The starting design was a helical minibinder of 92 residues, modelled against a bacterial peroxiredoxin.

Target sequence: MKNFSLLLFMGLLLLSCNQAPNQQQSIVKTESVRDGVFIHITEGFSDPHRVLMPLKMAVLMADDKDVIVYMDIHATELLMKGAKDLEFAEFESLQTYIKQLIDKKVSIYACPTCLKVAGYESSDLIAGIQLAEKEKFFNFTKGRIITLDY

Starting design: YREEVLRVLERKARRSQDVKNFLRHLLILPDELQKRAFRILYRAIKEAKRLKKKGRSKRVKRKIRKVAKRLERKLPDIVPRSFRKAYKKILA

Predicted starting complex, target first:
């Protein structure tokens, strides 16, 4: 241990300003807390780009962030059993992104009030979709929360 | 079929949220399922129109309710059962 510390100290003297202790503290700090991304989608079949871009964002962010997706207003229609797929430009399809998010264990929340207004019941949702709950918007991460609204 | 069915649905939707919600759901279906739903609805609407030409008796109203019940049996593979309240209103 002292010989290892002497080698590290000698390296600092030769380079004059290295921050080896900061790198160790940074590594530990990074592993202890993940930041969260709250992705909100309101658009439906009439604006495919505003649907597929945030879904792609959710897939990308899920690699190293805590992610939830909240869908209300027109976006709830996208989550119905028997709904058509959605395609746009070079994006994956709607149903492909939803499957990827479910496989990554990203929670996708549907607005209960919006379902009721549109004449749906919770059993009309495709498998793996959850009803939105107030506390889930805050307790999905222990880090900072950013929101992306589409 | 599509134009005549849409004309009926749009007219009924002005006075019924149940019909408005049903119409919106039809429009999110894949094209093949939409075509099948519109054919089923066209036949039911035509049958209800023929029955209404016979008058507005309780017997005619009962027969129209039977047409609506047939929609409840024919549409579940295409349309959620939560929309079944719209069928009587469409055919009335």
């Amino acid at each position: 241990m002292k010989n290892f510390s002497l080698l590290l100290f000698m390296g600092l003297l030769l380079l004059s300003c290295n921050q080896a202790p900061n790198q160790q503290q940074s590594i530990v700090k990074t592993e202890s807390v993940r930041d969260g991304v709250f992705i909100h989608i309101t658009e439906g079949f009439s604006d495919p780009h505003r649907v597929l871009m945030p879904l792609k964002m959710a897939v990308l962010m899920a690699d190293d962030k805590d992610v939830i997706v909240y869908m209300d207003i027109h976006a709830t229609e996208l989550l119905m059993k028997g709904a058509k797929d959605l395609e746009f430009a070079e994006f994956e399809s709607l149903q492909t992104y939803i499957k990827q998010l479910i496989d990554k264990k990203v929670s996708i929340y549907a607005c209960p009030t919006c379902l009721k207004v549109a004449g749906y019941e919770s059993s009309d949702l495709i498998a793996g979709i959850q009803l939105a709950e107030k506390e889930k918007f805050f307790n999905f991460t222990k880090g900072r929360i950013i929101t992306l609204d589409y | 079929y599509r134009e005549e069915v849409l004309r009926v649905l749009e007219r009924k939707a002005r006075r019924s949220q149940d019909v408005k919600n049903f119409l919106r759901h039809l429009l999110i279906l894949p094209d093949e399922l939409q075509k099948r739903a519109f054919r089923i609805l066209y036949r039911a609407i035509k049958e209800a129109k023929r029955l209404k030409k016979k008058g507005r008796s309780k017997r005619v109203k009962r027969k129209i309710r039977k047409v609506a019940k047939r929609l409840e049996r024919k549409l579940p593979d295409i349309v959620p059962r939560s929309f079944r309240k719209a069928y009587k209103k469409i055919l009335a």

From the binder's helix 2, Asn21 hydrogen-bonded to the backbone of target Val117 and Ala118, Arg24 paired with target Glu77, His25 engaged target Tyr120, and Ile28 rested against target Phe45 and Glu77. Binder Pro30, in the following loop, met target Lys84. From helix 5, binder Pro80, Ser82 and Phe83 lay along the target between Gly119 and Asp124. All structures and outcomes here were computed rather than measured, so binding is only predicted. Each trial was compared with the template, the best design up to that point.

## Trial 1

Introducing His25Thr/Phe83Leu gave a steep decline in predicted binding. In helix 2, Thr25 preserved the histidine's hydrogen bond and packing with target Tyr120. In helix 5, Leu83 still reached target Gly119 but lost Tyr120. Removing aromatic rings from around that tyrosine may have been costly, although neither mutation was tested alone.

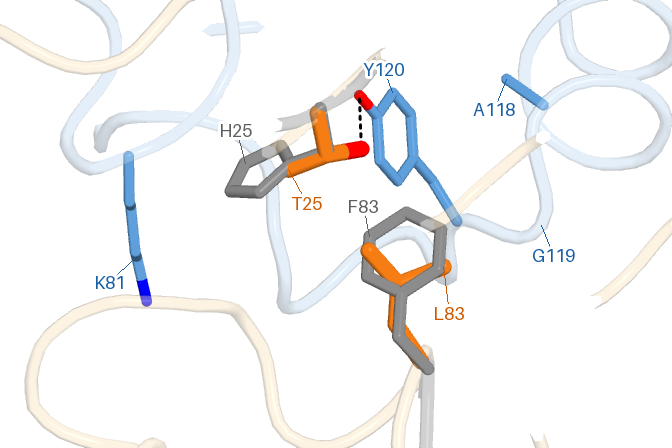
Phe83Leu and His25Thr near target Ala118, Gly119 and Tyr120, with old side chains gray, new ones orange and target residues blue. The close-ups each come from a single predicted structure, whose polar contacts are dashed; the discussion ignores those that don't recur across predictions.

## Trial 2

With Leu27Val/Leu29Val, the binder was expected to bind less avidly. Position 27 in helix 2 and position 29 in the loop only grazed target Lys84, and position 29 also Gly82, both before and after. The contacts left the decline unexplained.

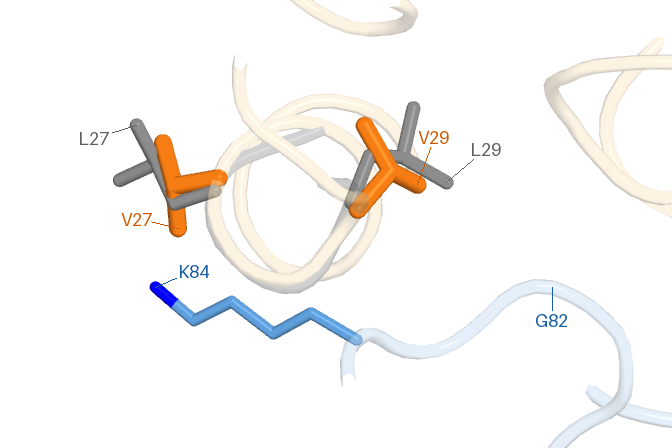
Leu29Val and Leu27Val beside target Gly82 and Lys84.

## Trial 3

Carrying Ile28Tyr/Leu29Thr, the binder was severely impaired in modelled binding. Tyr28 retained target Phe45 and a backbone hydrogen bond with target Lys84 but no longer lay against Glu77, suggesting that the large ring fitted poorly. Thr29 remained peripheral. A new salt bridge from binder Asp31 to target Lys84 did not compensate.

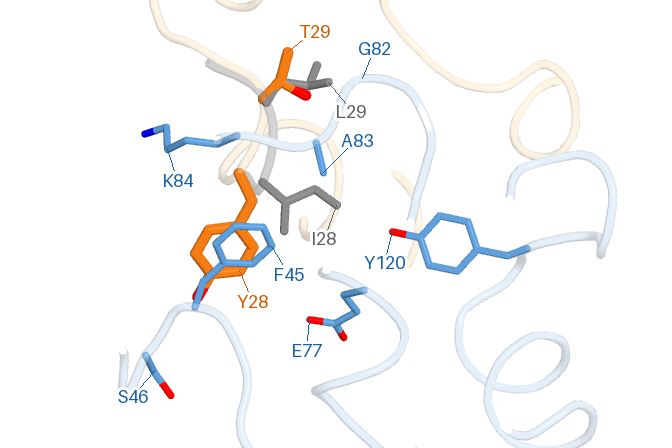
Ile28Tyr and Leu29Thr with target Phe45, Glu77, Gly82, Lys84 and Tyr120.

## Trial 4

Pro30Asn/Ile78Phe brought an improvement in predicted binding and became the template. Loop residue Pro30 had leaned on target Lys84, whereas Asn30 hydrogen-bonded to the backbone of target Gly82 through both main chain and side chain. Proline lacks a backbone NH, so replacing it plausibly helped anchor the loop. Phe78 in helix 5 brushed target Lys81, where isoleucine had made no lasting contact. Binder Leu29 and Leu33 also settled against target Gly82, while binder Arg24 and Ser82 lost hydrogen bonds to target His74 and Asp124, respectively.

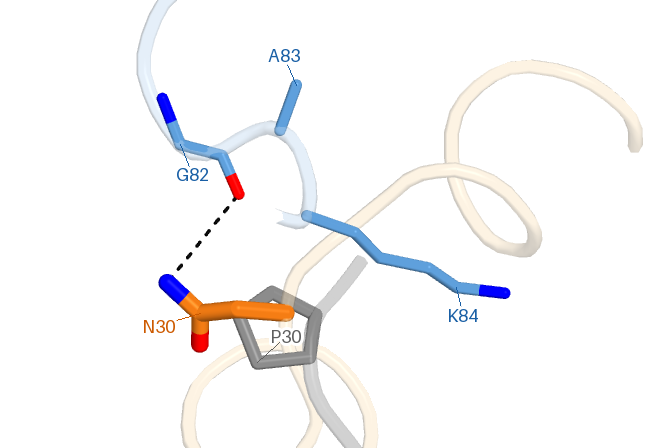
Pro30Asn beside target Gly82, Ala83 and Lys84.

## Trial 5

With Leu29Ile/Ser82Arg, the binder was predicted to bind far less avidly. Ile29 met target Gly82 as leucine had. In helix 5, Arg82 traded the serine's hydrogen bond to the target Gly119 backbone for broader packing and a salt bridge with target Glu121. The added contacts did not account for the outcome; the long side chain may have crowded the site.

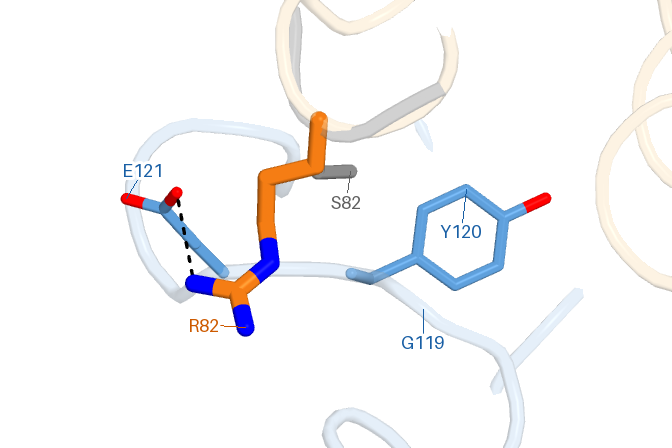
Ser82Arg with target Gly119, Tyr120 and Glu121.

## Trial 6

Carrying His25Trp/Pro80Arg, the binder was greatly impaired in computed binding, and it sat differently on the target. Trp25 lay against target Ala118 and Tyr120 without the histidine's hydrogen bond. Arg80 in helix 5 gave up the proline's contacts with target Tyr120 and Asp124. Binder Arg81 gained a salt bridge to target Glu121, but binder Asn21 lost its hold on target Val117 and Ala118, perhaps displaced by the nearby indole.

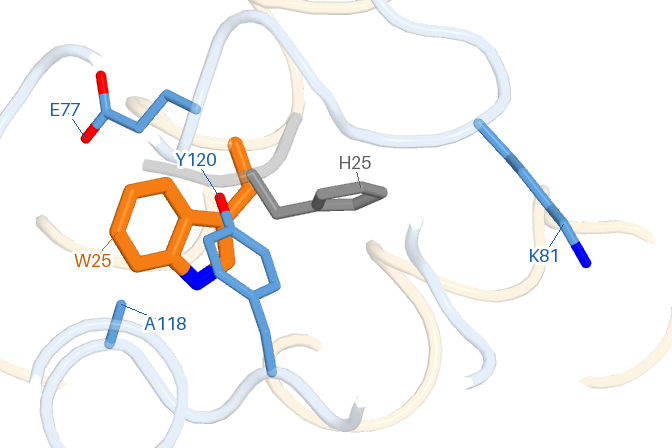
His25Trp with target Glu77, Lys81, Ala118 and Tyr120.

## Trial 7

Introducing Tyr1Met/Asn21Arg improved predicted binding, and both mutations entered the template. The N-terminal residue stayed clear of the target. In helix 2, Arg21 kept the hydrogen bond to the target Val117 backbone and the packing against Ala118, but dropped the hydrogen bond to Ala118. Arginine's reach and charge may suit exposed backbone carbonyls, though the contacts showed no obvious gain.

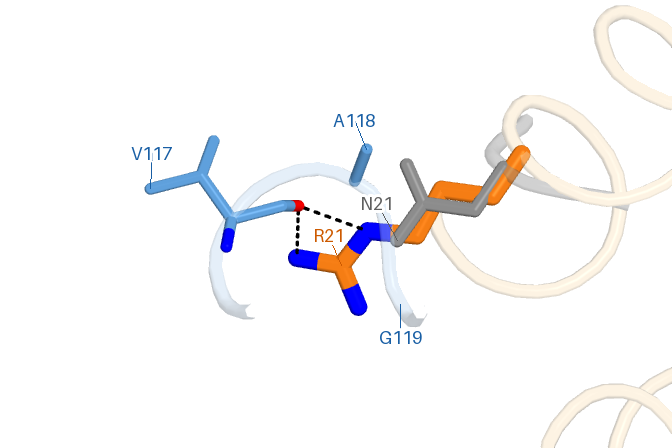
Asn21Arg with target Val117, Ala118 and Gly119.

## Trial 8

With Arg24Leu/Phe78Leu, the binder was expected to hold the target less avidly. Leu24 in helix 2 lost both the packing and the salt bridge with target Glu77, and Leu78 lost faint contacts with target Lys81 and Gly82. Depriving the glutamate of its positive partner was the likelier cause.

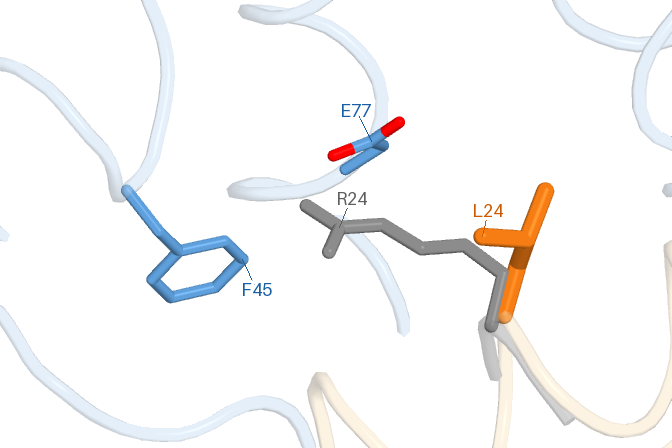
Arg24Leu near target Phe45 and Glu77.

## Trial 9

Carrying Arg15Lys/Arg56Leu, the binder was essentially unchanged in predicted binding, and the template was kept. Position 15 in helix 1 and position 56 in a loop lay outside the interface with either side chain.

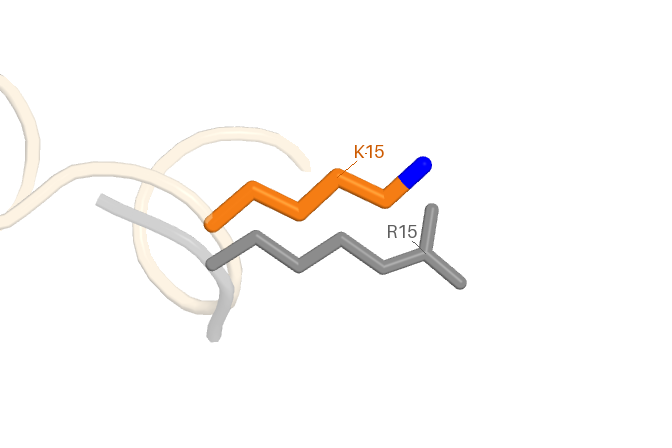
Arg15Lys, with no target residue close enough to be drawn.

## Trial 10

Asp31Pro/Pro80Ala/Tyr87Ala produced an improvement in modelled binding and was carried forward. Position 31 in helix 3 and position 87 in helix 5 made no persistent contact before or after, and Ala80 relinquished target Tyr120 and Asp124. Binder Arg21 and His25 now met target Gly119, and His25 moved its hydrogen bond from target Tyr120 to the Ala118 backbone. Binder Ser82 lost its bond to target Gly119. The benefit was probably indirect, through reseating of the interface, and could not be assigned to one mutation.

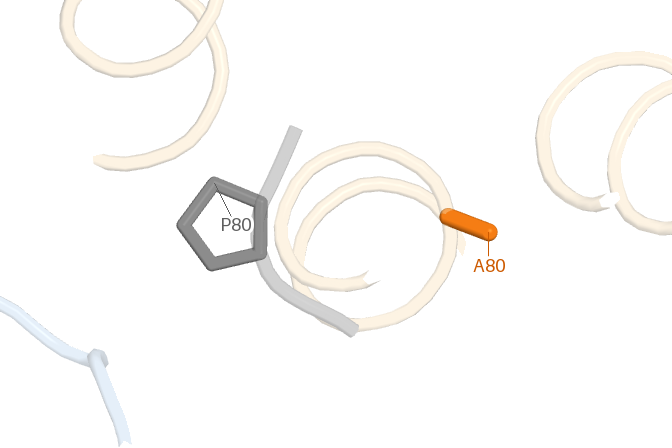
Pro80Ala, with the old binder laid onto the new pose and no target residue close enough to be drawn.

## Trial 11

With Arg24Tyr/Ile28Phe/Arg81Asn, the binder was predicted to bind much less avidly. Tyr24 lost target Glu77, and Asn81 in helix 5 lost the arginine's salt bridges to target Glu121 and Asp124. Phe28 kept target Phe45 and Glu77 but not Met80 and Tyr120, which isoleucine reached in this template. Charge pairing and hydrophobic fit probably both suffered.

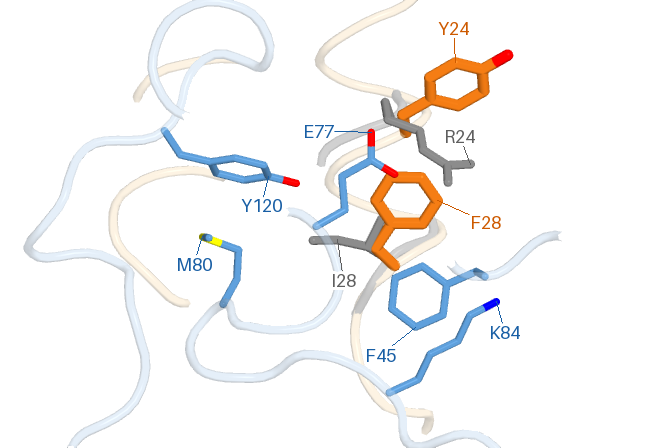
Ile28Phe and Arg24Tyr with target Phe45, Glu77, Met80, Lys84 and Tyr120.

## Trial 12

Carrying Ile28Leu/Asn30Val, the binder was impaired in predicted binding. Leu28 exchanged target Met80 and Tyr120 for Ala83, suggesting that shape mattered as well as hydrophobicity. Val30 preserved the main-chain hydrogen bond with target Gly82, but lacked the amide for the side-chain bond and lost contact with target Lys84.

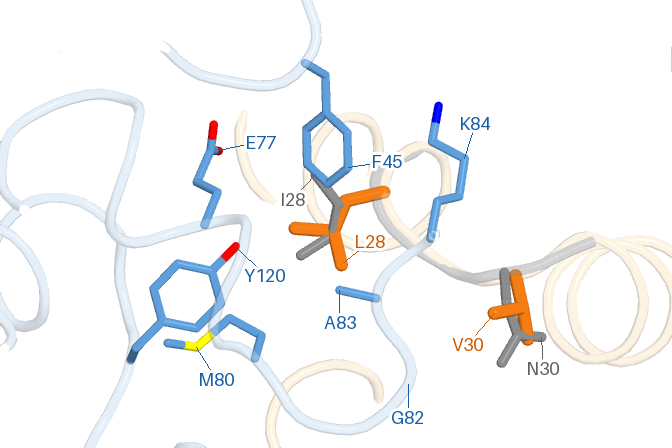
Ile28Leu and Asn30Val with target Phe45, Met80, Gly82, Ala83, Lys84 and Tyr120.

## Trial 13

Introducing His25Leu/Leu29Gln led to a large decline in computed binding. Leu25 still touched target Tyr120 but lost Gly119 and could not hydrogen-bond to the Ala118 backbone. Gln29 only skimmed the target loop around Gly82. Binder Arg21 switched backbone partners, and binder Ile28 lost target Glu77. Histidine's compact, polar ring may provide a fit that threonine, tryptophan and leucine could not.

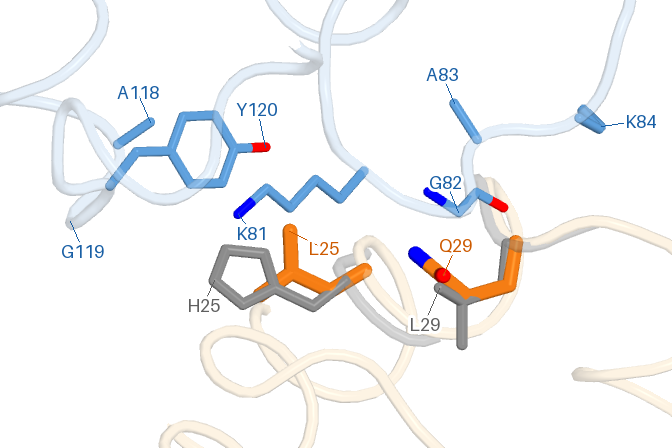
His25Leu and Leu29Gln with target Gly82, Lys84, Ala118, Gly119 and Tyr120.

## Trial 14

With Arg21Asn/Arg81Lys, the binder was expected to bind less avidly. The restored Asn21 made only glancing contact with target Val117 and Ala118, losing the arginine's hydrogen bond. Lys81 paired with target Glu121 but not Asp124, consistent with a broad guanidinium group spanning two carboxylates better than an amine.

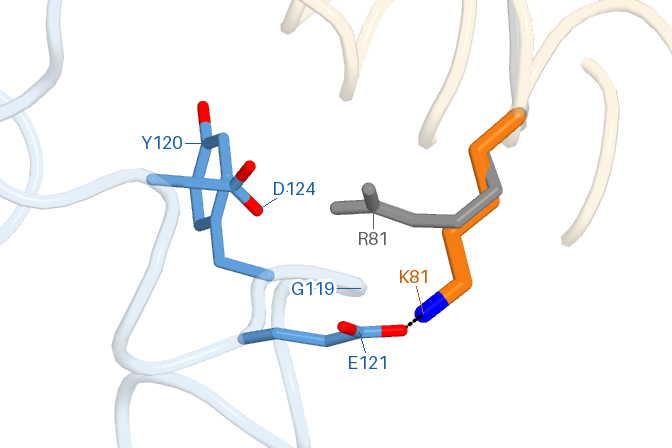
Arg81Lys with target Gly119, Tyr120, Glu121 and Asp124.

## Trial 15

Carrying Pro76Ala/Arg81Lys, the binder was sharply impaired in modelled binding. Ala76 lost the loop proline's light contact with target Lys81 and Gly82. This time Lys81 formed neither salt bridge, and binder Phe78 came away from target Met80. The proline may have helped position helix 5, compounding the cost of the lysine.

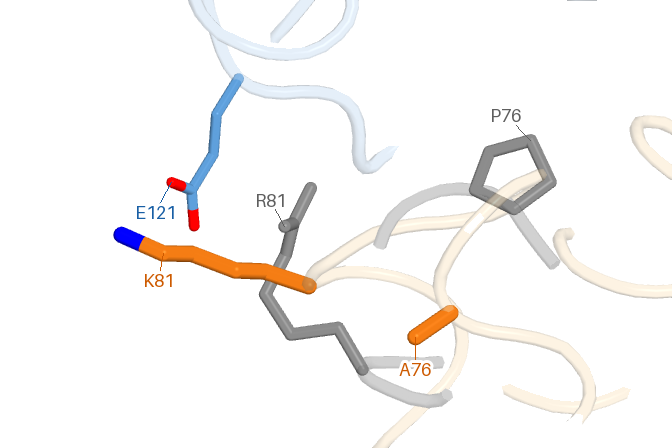
Arg81Lys and Pro76Ala near target Glu121, with the old binder laid onto the new pose.

## Trial 16

Val60Ile/Leu75Ala gave no appreciable shift in predicted binding and was not adopted. Neither position 60 in helix 4 nor loop position 75 engaged the target before or after.

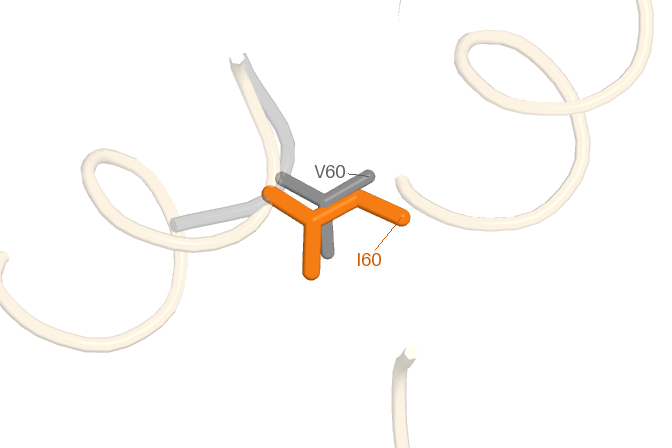
Val60Ile, with no target residue near enough to be drawn.

## Trial 17

With Ile28Val/Arg81Trp, the binder was predicted to bind less avidly. The shorter Val28, like leucine, reached target Ala83 instead of Met80 and Tyr120. Trp81 rested on target Gly119 but had no charge to offer Glu121 or Asp124. Binder Arg21 also lost its hydrogen bond to target Val117. Each of these losses could have contributed.

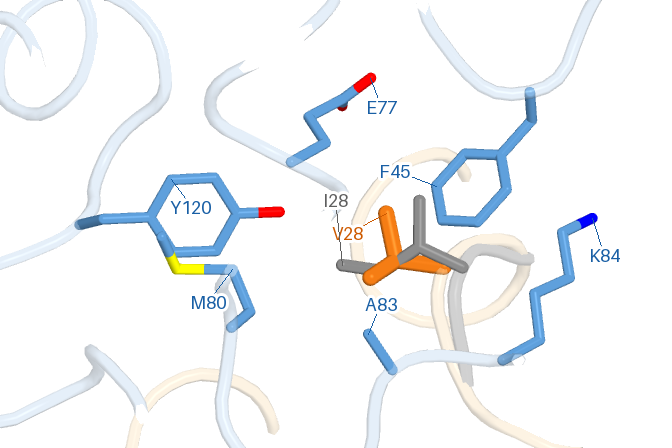
Ile28Val with target Phe45, Glu77, Met80, Ala83, Lys84 and Tyr120.

## The resulting design

The best design was the template from trial 10, carrying Tyr1Met/Asn21Arg/Pro30Asn/Asp31Pro/Ile78Phe/Pro80Ala/Tyr87Ala. Its predicted binding far exceeded that of the starting design, and its interface was modelled with confidence.

Final design: MREEVLRVLERKARRSQDVKRFLRHLLILNPELQKRAFRILYRAIKEAKRLKKKGRSKRVKRKIRKVAKRLERKLPDFVARSFRKAAKKILA

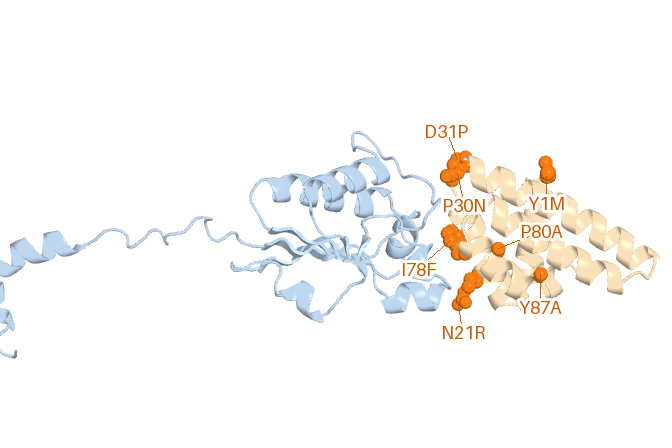
The whole final complex, with the target pale blue, the binder pale orange and side chains that differ from the start as orange spheres.

Although mutations were always tested in combination, the predictions favored a consistent arrangement. Target acids were best met by arginines, binder Arg24 for Glu77 and binder Arg81 for Glu121 and Asp124. The target backbone from Val117 to Gly119 suited the hydrogen-bond donors Arg21 and His25, and that of Gly82 suited binder Asn30. Binder Ile28 offered the preferred aliphatic shape against target Phe45, Glu77, Met80 and Tyr120, while binder Phe78 covered target Met80, Tyr120 and Asp124.

The predictions disfavored removing these arginines, even for lysine at binder position 81, as well as replacing His25 or reshaping Ile28, especially with an aromatic ring. Designs with arginine at binder position 80 or 82, or without binder Leu29, Pro76 or Phe83, also fared worse, though their accompanying mutations may have been responsible.